Scientist: The target is the DUF6908 domain-containing protein from Treponema, possibly just one domain of it.

Target sequence: MTALEKMALKIARQQEKNAKKENEKREQLAAGFAFVKPVSASAKKVIQQLEAMMIDGYAKIDNTNGSFMPVVVEQVGANQISIAHYYEQNGDLMADPEIVFVKKEYSYGVEYYPIYERMSGLGSDIELVIFKNRKPKLISRLQKQAASFCTDWMRTITMQQGIGK

Starting minibinder: SDEEFIEMFDFVYANVKFVSEKFKKDPTPHSRFFVRRNYNIVADLLEDPERFKNFPEAQEIFKEQLAEMESFLKQ

Predicted starting complex, target first:
């Protein structure tokens, strides 16, 4: 195979990858009201591992006997799971954080979208799903930030709890 | 569009049904929190009756769901 033929093959493979990604994005945008940005592929793998650990819609993962905060995974809606760290304050269970994800099924696979987050100690909670007549520009920005945060957060969970090793 | 409304309705209806059933079986502060969250979502949707102009049946269903969740939150 000549160098020119090898280069042509690489270009064709990249074009095929680009077309596949464009079709996936088109399908995501056609799915009704916007969930905006799914978590990254690396975060998705961790979320799927955590989801698989649930028994009857619940798991508390503490592989370090409390040396790191346990991870609580819970089904909280029809296609929604919560992933959270909690601590107690004056007998109250405080989230730090809790993020709710919706699981959306597409022809090519599944995606997870952060749709709600809270931090009880800051008194903050935010619905990240865009319904009409809300502040869509701000909510879209905050939802994208939550999706990006999940990449680092899920990696931290795997390192702290030894998940996937 | 009507398709967007139907997708929103299916999403909200299914989640309200789930949280209501979960609270009935296992009433905890956490399950109550998600009833409260979904109550607030449905209440917000019902604040604008024009949203349901083409779907009065969905408005009635959400009103029934809202009343049921309200009863759970008063326990």
């Amino acid at each position: 195979m000549t160098a020119l033929e090898k280069m042509a093959l690489k270009i064709a493979r990249q074009q095929e990858k680009n077309a596949k990604k464009e079709n996936e994005k088109r399908e995501q945008l056609a799915a009704g009201f916007a969930f905006v940005k799914p978590v990254s592929a690396s975060a998705k793998k961790v979320i799927q591992q955590l989801e698989a650990m649930m028994i009857d819609g619940y798991a508390k993962i503490d592989n370090t006997n409390g040396s790191f905060m346990p991870v609580v995974v819970e089904q909280v809606g029809a296609n929604q799971i919560s992933i959270a760290h909690y601590y107690e304050q004056n007998g109250d269970l405080m989230a730090d954080p809790e993020i709710v994800f919706v699981k959306k099924e597409y022809s090519y696979g599944v995606e997870y979208y952060p749709i709600y987050e809270r931090m009880s100690g800051l008194g903050s909670d935010i619905e990240l799903v865009i319904f009409k007549n809300r502040k869509p520009k701000l909510i879209s920005r905050l939802q994208k930030q939550a999706a990006s945060f999940c990449t680092d957060w899920m990696r931290t969970i795997t390192m702290q709890q030894g998940i996937g090793k | 569009s009507d398709e967007e409304f139907i997708e929103m309705f299916d999403f909200v209806y299914a989640n309200v049904k789930f949280v209501s059933e979960k609270f009935k079986k296992d009433p905890t502060p956490h399950s109550r929190f998600f009833v409260r969250r979904n109550y607030n979502i449905v209440a917000d949707l019902l604040e604008d009756p024009e949203r349901f102009k083409n779907f009065p049946e969905a408005q009635e269903i959400f009103k029934e769901q809202l009343a049921e969740m309200e009863s759970f939150l008063k326990q």

Colleague: All structures and binding outcomes here are computed predictions, and none comes from an experiment.

Scientist: The first step is F33K/R37K, in the binder's second helix. What happens?

Colleague: The modelled interaction gets weaker. Binder Phe33 lies against target Tyr116 and Arg118, whereas lysine forms a salt bridge with target Glu98 and sits near the like-charged Arg118. Lys37 keeps arginine's salt bridge to target Glu127 but drops its hydrogen bond to Gln80. Binder His30 and Phe34 also lose hold of Glu98. Either change could be responsible, and the starting design remains the parent, the best so far.

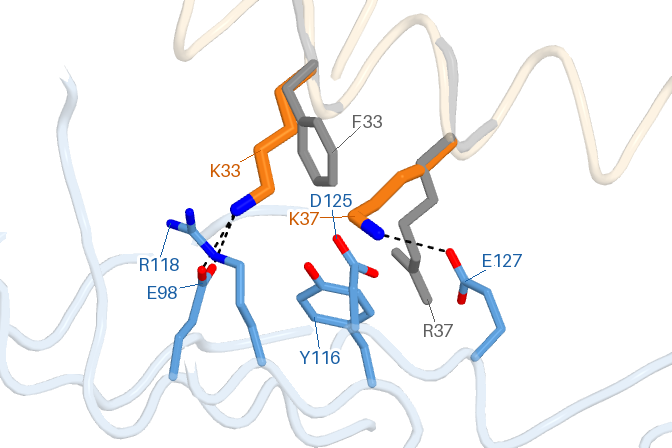
F33K/R37K with the old binder laid onto the new pose, old side chains in gray, new ones in orange, and target residues including Glu98, Tyr116, Arg118 and Glu127 in blue. In every panel, a dashed line is a polar contact in that particular model; a bond that most other predictions lack is treated as absent in the text.

Scientist: What about F18N/R37K?

Colleague: It scores far below the parent. Phe18, in the binder's first helix, rests on target Gln75, Val76 and Gly77, and a small polar asparagine would probably cover that strand poorly. The variant has no reliably predicted placement, though, so I can't describe new contacts or separate the changes.

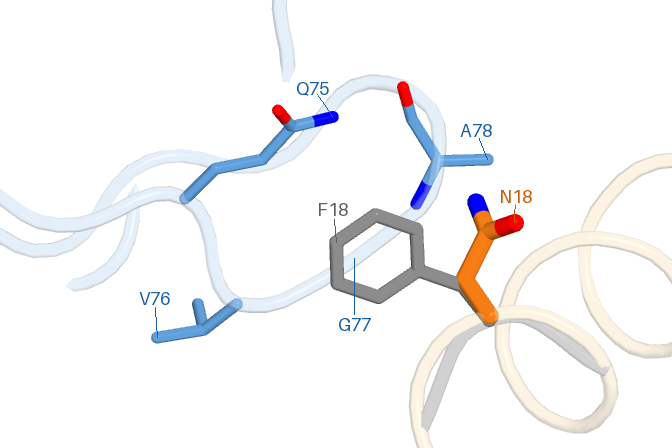
F18N laid onto the parent's pose, beside target Gln75, Val76, Gly77 and Ala78.

Scientist: And V19A/R37Q?

Colleague: The modelled interaction gets much weaker, again without a trustworthy pose. Binder Val19 only grazes target Val76, while Arg37 engages target Gln80, Tyr116 and Glu127. Neutral glutamine cannot form the salt bridge to Glu127, which is a plausible cost, but the alanine may matter too.

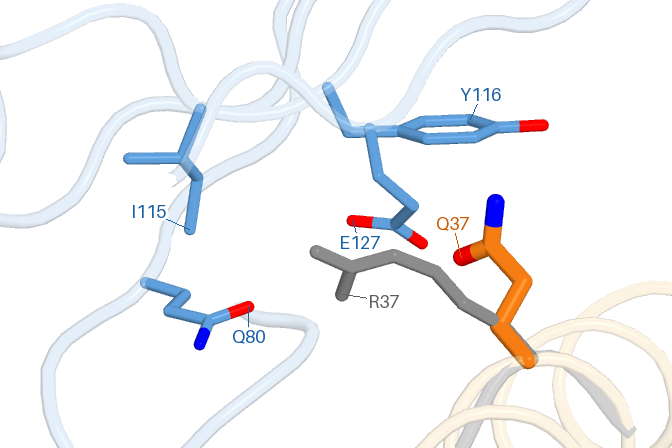
R37Q laid onto the parent's pose, near target Gln80, Ile115, Tyr116 and Glu127.

Scientist: How does E7Y/F11Q do, in the first helix?

Colleague: It scores below the parent. Tyr7 keeps glutamate's contact with target Ala31 and trades a hydrogen bond to the Gly32 backbone for one to Lys104. Binder Phe11 nestles among target Phe33, Phe35 and Val102, but glutamine leaves them and merely brushes Asn79 and Lys104. I suspect that abandoning this hydrophobic patch outweighs the polar contacts gained, though neither change is tested alone.

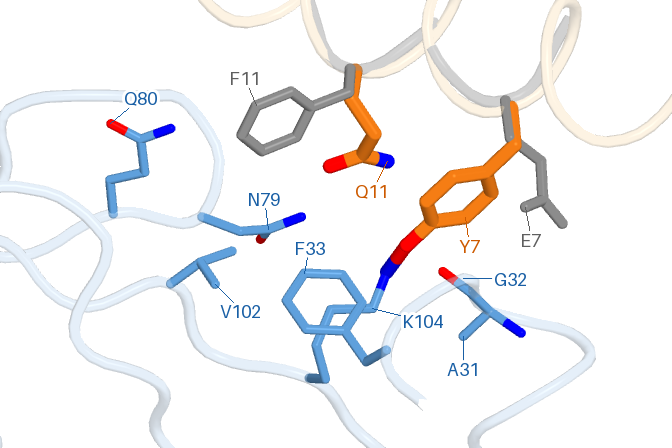
E7Y/F11Q with target Ala31, Gly32, Phe33, Asn79, Val102 and Lys104.

Scientist: What does F5K do?

Colleague: The modelled interaction gets stronger, and this becomes the parent. Neither phenylalanine nor lysine at this first-helix position makes a lasting contact with the target, so the contacts don't explain the gain.

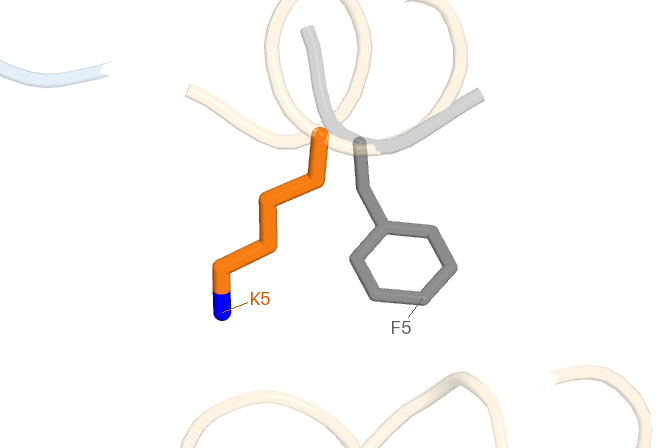
F5K, with no target residue close enough to be drawn.

Scientist: Next is F18L. How does it compare?

Colleague: It scores far below the parent. Leucine still touches target Gln75 and Gly77 and adds Ala78, but it loses Val76. Since this is a lone change, hydrophobic character is evidently not enough here. The broad, flat ring probably fits against the strand in a way a branched side chain can't.

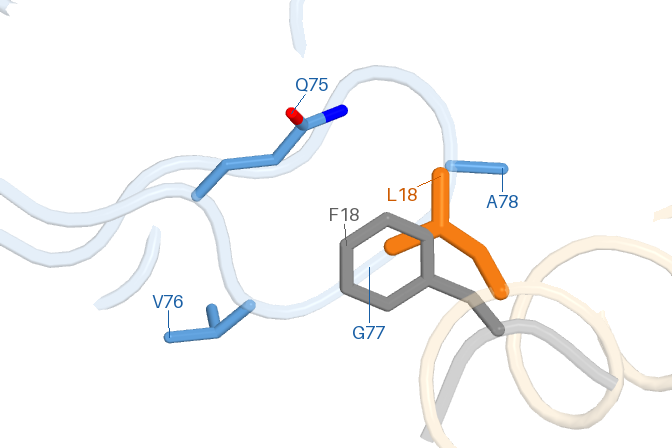
F18L against target Gln75, Val76, Gly77 and Ala78.

Scientist: And R37K by itself?

Colleague: It scores about level with the parent, which stays. Lysine preserves the contact with target Tyr116 and the salt bridge to Glu127, and binder Val12 picks up target Phe131. A long, positive side chain seems sufficient in this setting. That points toward F33K and F18N in the earlier losses, although those steps have a different parent.

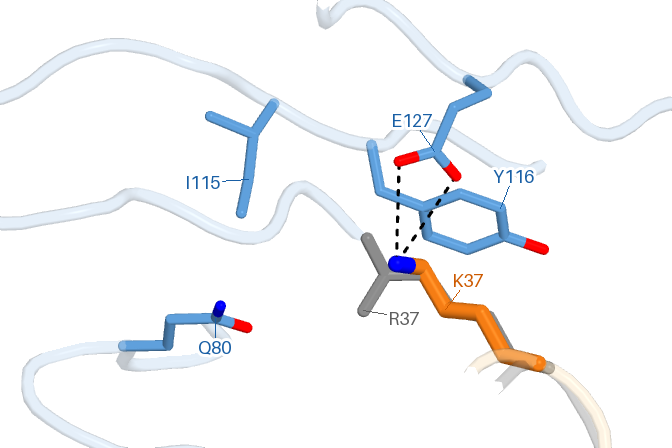
R37K near target Gln80, Ile115, Tyr116 and Glu127.

Scientist: What comes of H30I, in the second helix?

Colleague: The modelled interaction is essentially unchanged, so isoleucine isn't kept. Binder His30 hydrogen-bonds to target Glu74, Tyr86 and Glu98. Isoleucine gives up those bonds and leans on Tyr86 and Leu93 instead. This spot offers both polar and nonpolar partners, and one kind of contact may compensate for the other.

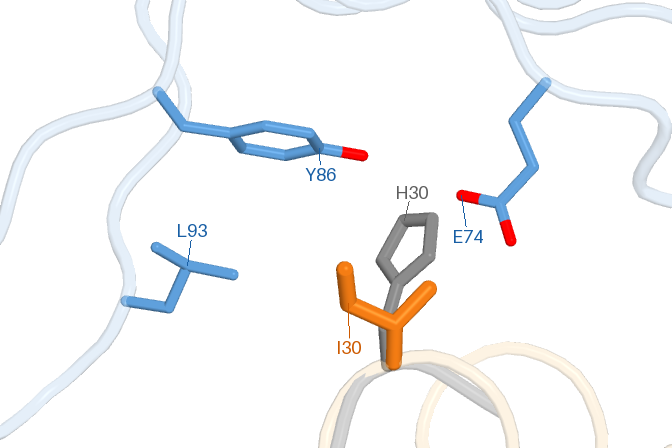
H30I with the old binder laid onto the new pose, beside target Glu74, Tyr86 and Leu93.

Scientist: What about H30R/F33H/F34R together?

Colleague: That scores above the parent and replaces it. Binder Arg30 forms a salt bridge with target Glu74 while lying against Tyr58, Tyr86 and Leu93. His33 stays against target Arg118 and hydrogen-bonds to Tyr116, which phenylalanine's ring could only touch. Binder Phe34 rests on target Val76, Glu98 and Val100; arginine keeps Val76, forms salt bridges with Glu74 and Glu98, and hydrogen-bonds to Tyr86.

Scientist: Why might arginine suit that region?

Colleague: Its charged tip can pair with the target's glutamates while its long stem covers nonpolar surface. That may outweigh bringing binder Arg34 close to target Arg118, though no single change can take the credit.

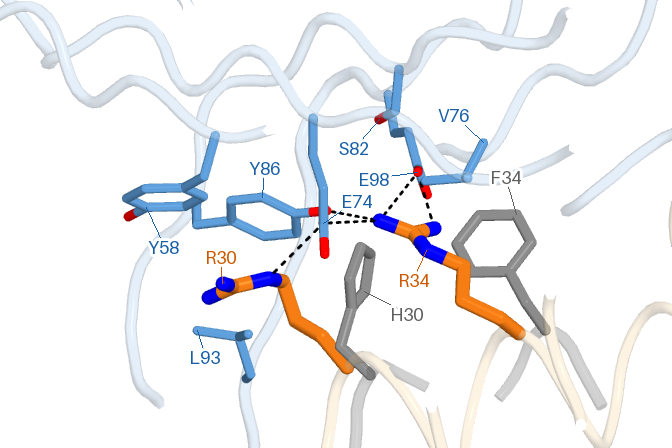
H30R and F34R among target Tyr58, Glu74, Val76, Tyr86, Leu93 and Glu98.

Scientist: How does E4A/S20I fare, in the first helix?

Colleague: The modelled interaction gets stronger, and both changes are carried forward. Binder Glu4 has a salt bridge with target Lys132, whereas alanine settles against target Ala31. Position 20 has no persistent target contact as serine or isoleucine. Both new residues favor a helix more than serine does, so an effect within the binder is conceivable, but all we can say is that the salt bridge looks dispensable.

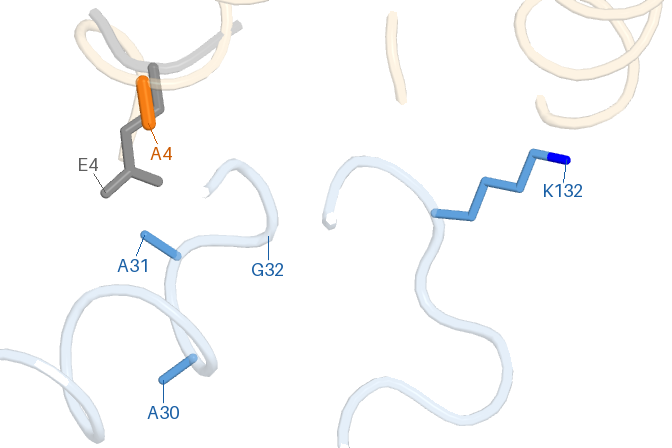
E4A with target Ala30, Ala31, Gly32 and Lys132.

Scientist: And A14K/S31T/M69L, spread over the three helices?

Colleague: The score is much the same, and the parent stays. Binder position 14 only skims target Ala78 as either residue, and positions 31 and 69 have no steady partner on the target. Binder Arg34 is no longer close to target Arg118, with no evident benefit.

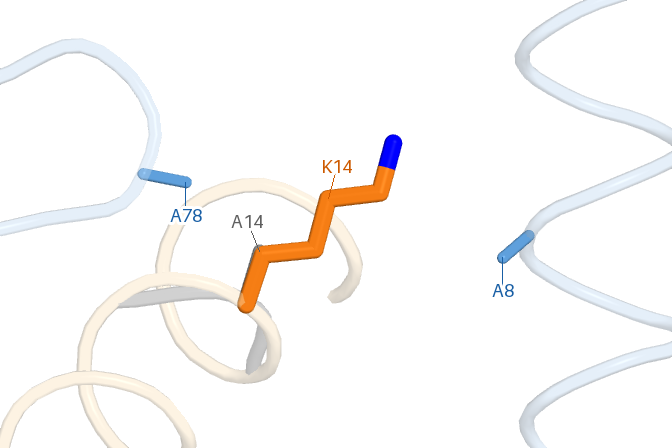
A14K with the old binder laid onto the new pose, near target Ala8 and Ala78.

Scientist: What happens with R37V?

Colleague: The modelled interaction becomes much weaker. Valine still touches target Tyr116, but it is short and uncharged, and loses both the Gln80 hydrogen bond and the Glu127 salt bridge. Binder Arg30 also lets go of target Leu93, and Arg34 of Tyr86. With lysine tolerated earlier, this suggests that reach and positive charge both count here.

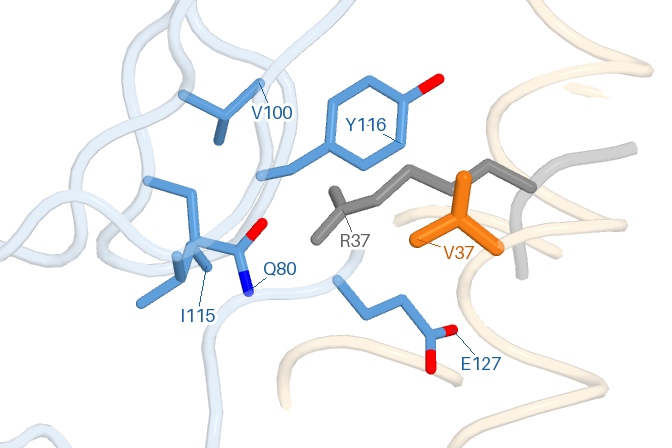
R37V near target Gln80, Val100, Tyr116 and Glu127.

Scientist: How about F11Y/R37S/I41F?

Colleague: It lands far below the parent. Binder Tyr11 retains the hydrophobic patch and adds a hydrogen bond to target Gln80, while binder Asn15 loses its own bond to that residue. Ser37 keeps none of arginine's contacts. In the second helix, Ile41 touches target Glu127 and Phe131, but phenylalanine holds only Phe131. Losing Arg37 could well explain the drop, so tyrosine's own effect is unknown.

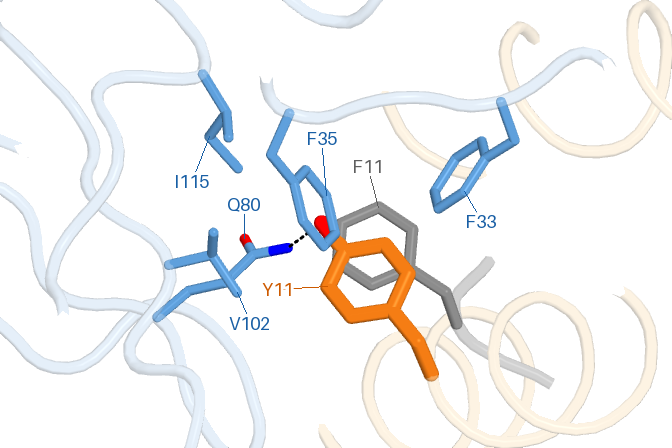
F11Y among target Phe33, Phe35, Gln80, Val102 and Ile115.

Scientist: What does V19Y give?

Colleague: A much weaker modelled interaction. Where valine hardly reaches target Val76, tyrosine presses against it and hydrogen-bonds to its backbone. But the binder shifts. Despite some new contacts elsewhere, binder Met8 leaves target Phe131, and Asn15 loses its bond to the Ala78 backbone and its packing against Gln80. The larger ring seems to win a local contact at the expense of the overall fit.

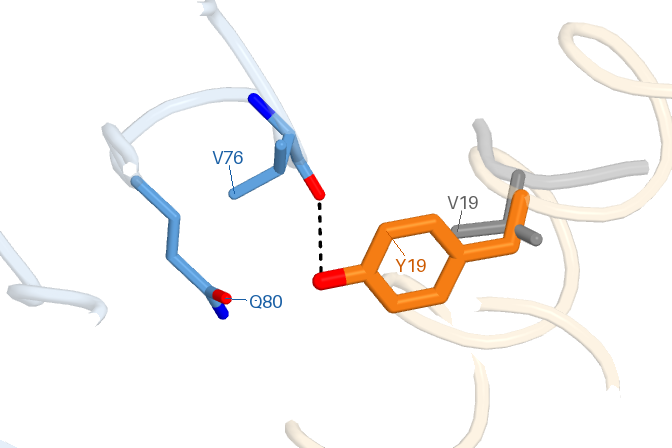
V19Y beside target Val76 and Gln80.

Scientist: And R37K/R51M?

Colleague: This one scores far below the parent. Binder Lys37 keeps the salt bridge to target Glu127 but lacks arginine's contacts with Gln80 and Tyr116. Arg51, in a binder loop, lightly touches target Phe131 and Lys132, and methionine has no steady contact there. R37K alone makes little difference in an earlier parent, so the cost could come from R51M, from lysine suiting this parent less, or from both.

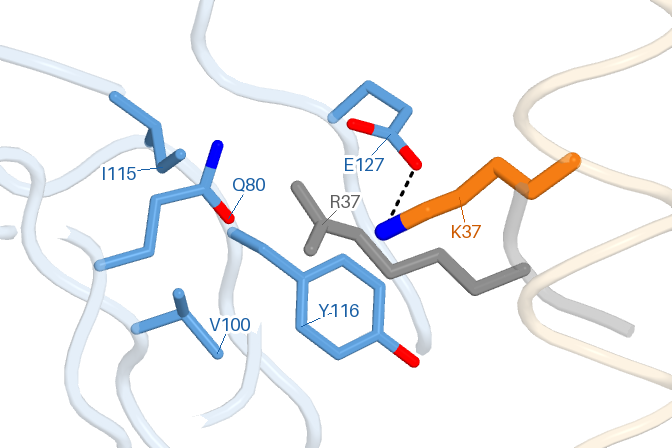
R37K with target Gln80, Val100, Tyr116 and Glu127.

Scientist: How does I41W turn out?

Colleague: The modelled interaction weakens sharply. Tryptophan touches target Glu127 and Phe131, as isoleucine does, and even adds a hydrogen bond to Glu127. The contacts don't account for the loss, although the bulky ring may be hard to accommodate.

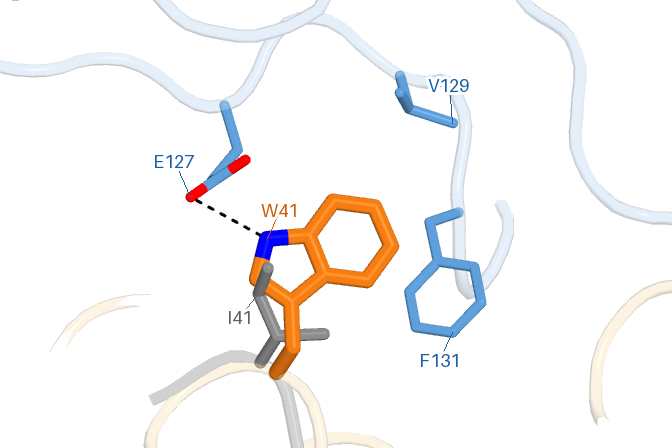
I41W against target Glu127, Val129 and Phe131.

Scientist: What about I6K/R51K?

Colleague: It scores on a par with the parent and isn't adopted. Binder position 6, in the first helix, has no lasting target contact either way. Lys51 still brushes target Lys132 but not Phe131, and binder Ile41 also slips off Phe131. Unlike methionine, lysine preserves the charge at position 51, though these paired changes can't establish that this matters.

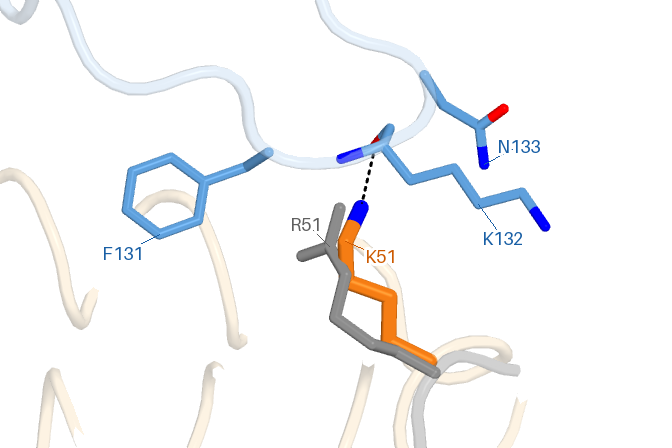
R51K near target Phe131, Lys132 and Asn133.

Scientist: Which design is best overall?

Colleague: The one carrying F5K, H30R/F33H/F34R and E4A/S20I. It scores far above the start, and its interface is predicted with confidence.

Final sequence: SDEAKIEMFDFVYANVKFVIEKFKKDPTPRSRHRVRRNYNIVADLLEDPERFKNFPEAQEIFKEQLAEMESFLKQ

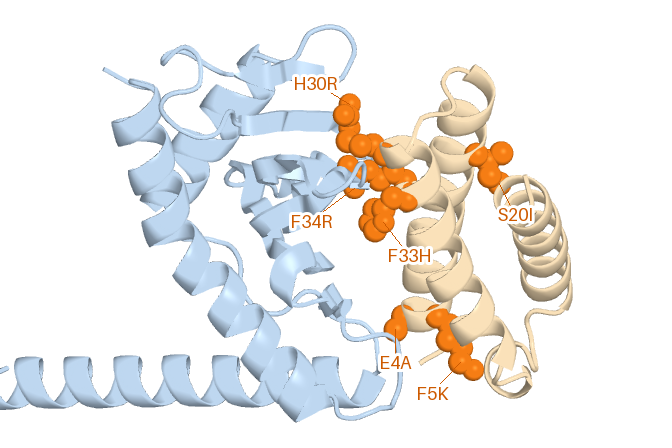
The whole final complex, with the target in pale blue, the binder in pale orange and side chains that differ from the start as orange spheres.

Scientist: So what does this target want from a binder?

Colleague: On the binder's first helix, the predictions favor Phe11 in the hydrophobic patch of target Phe33, Phe35 and Val102, and Phe18 over the strand from Gln75 to Gly77. Binder Met8 adds packing on target Phe33 and Phe131, and Asn15 hydrogen-bonds to Ala78 and Gln80.

On the second helix, they favor long, positive side chains facing the target's glutamates: Arg30 and Arg34 toward Glu74, Arg34 also toward Glu98, and Arg37 toward Glu127. Binder His33 offers a polar ring beside target Tyr116 and Arg118, and Ile41 a modest hydrophobic group against Phe131. The evidence for positions 30, 33 and 34 is for that set as a whole.

The predictions argue against shortening or neutralizing binder position 37, replacing the ring at 18, and putting large aromatics at 19 or 41. Less firmly, they disfavor glutamine at 11 and lysine at 33. An added hydrogen bond is not enough to make a change favorable if the surrounding fit suffers.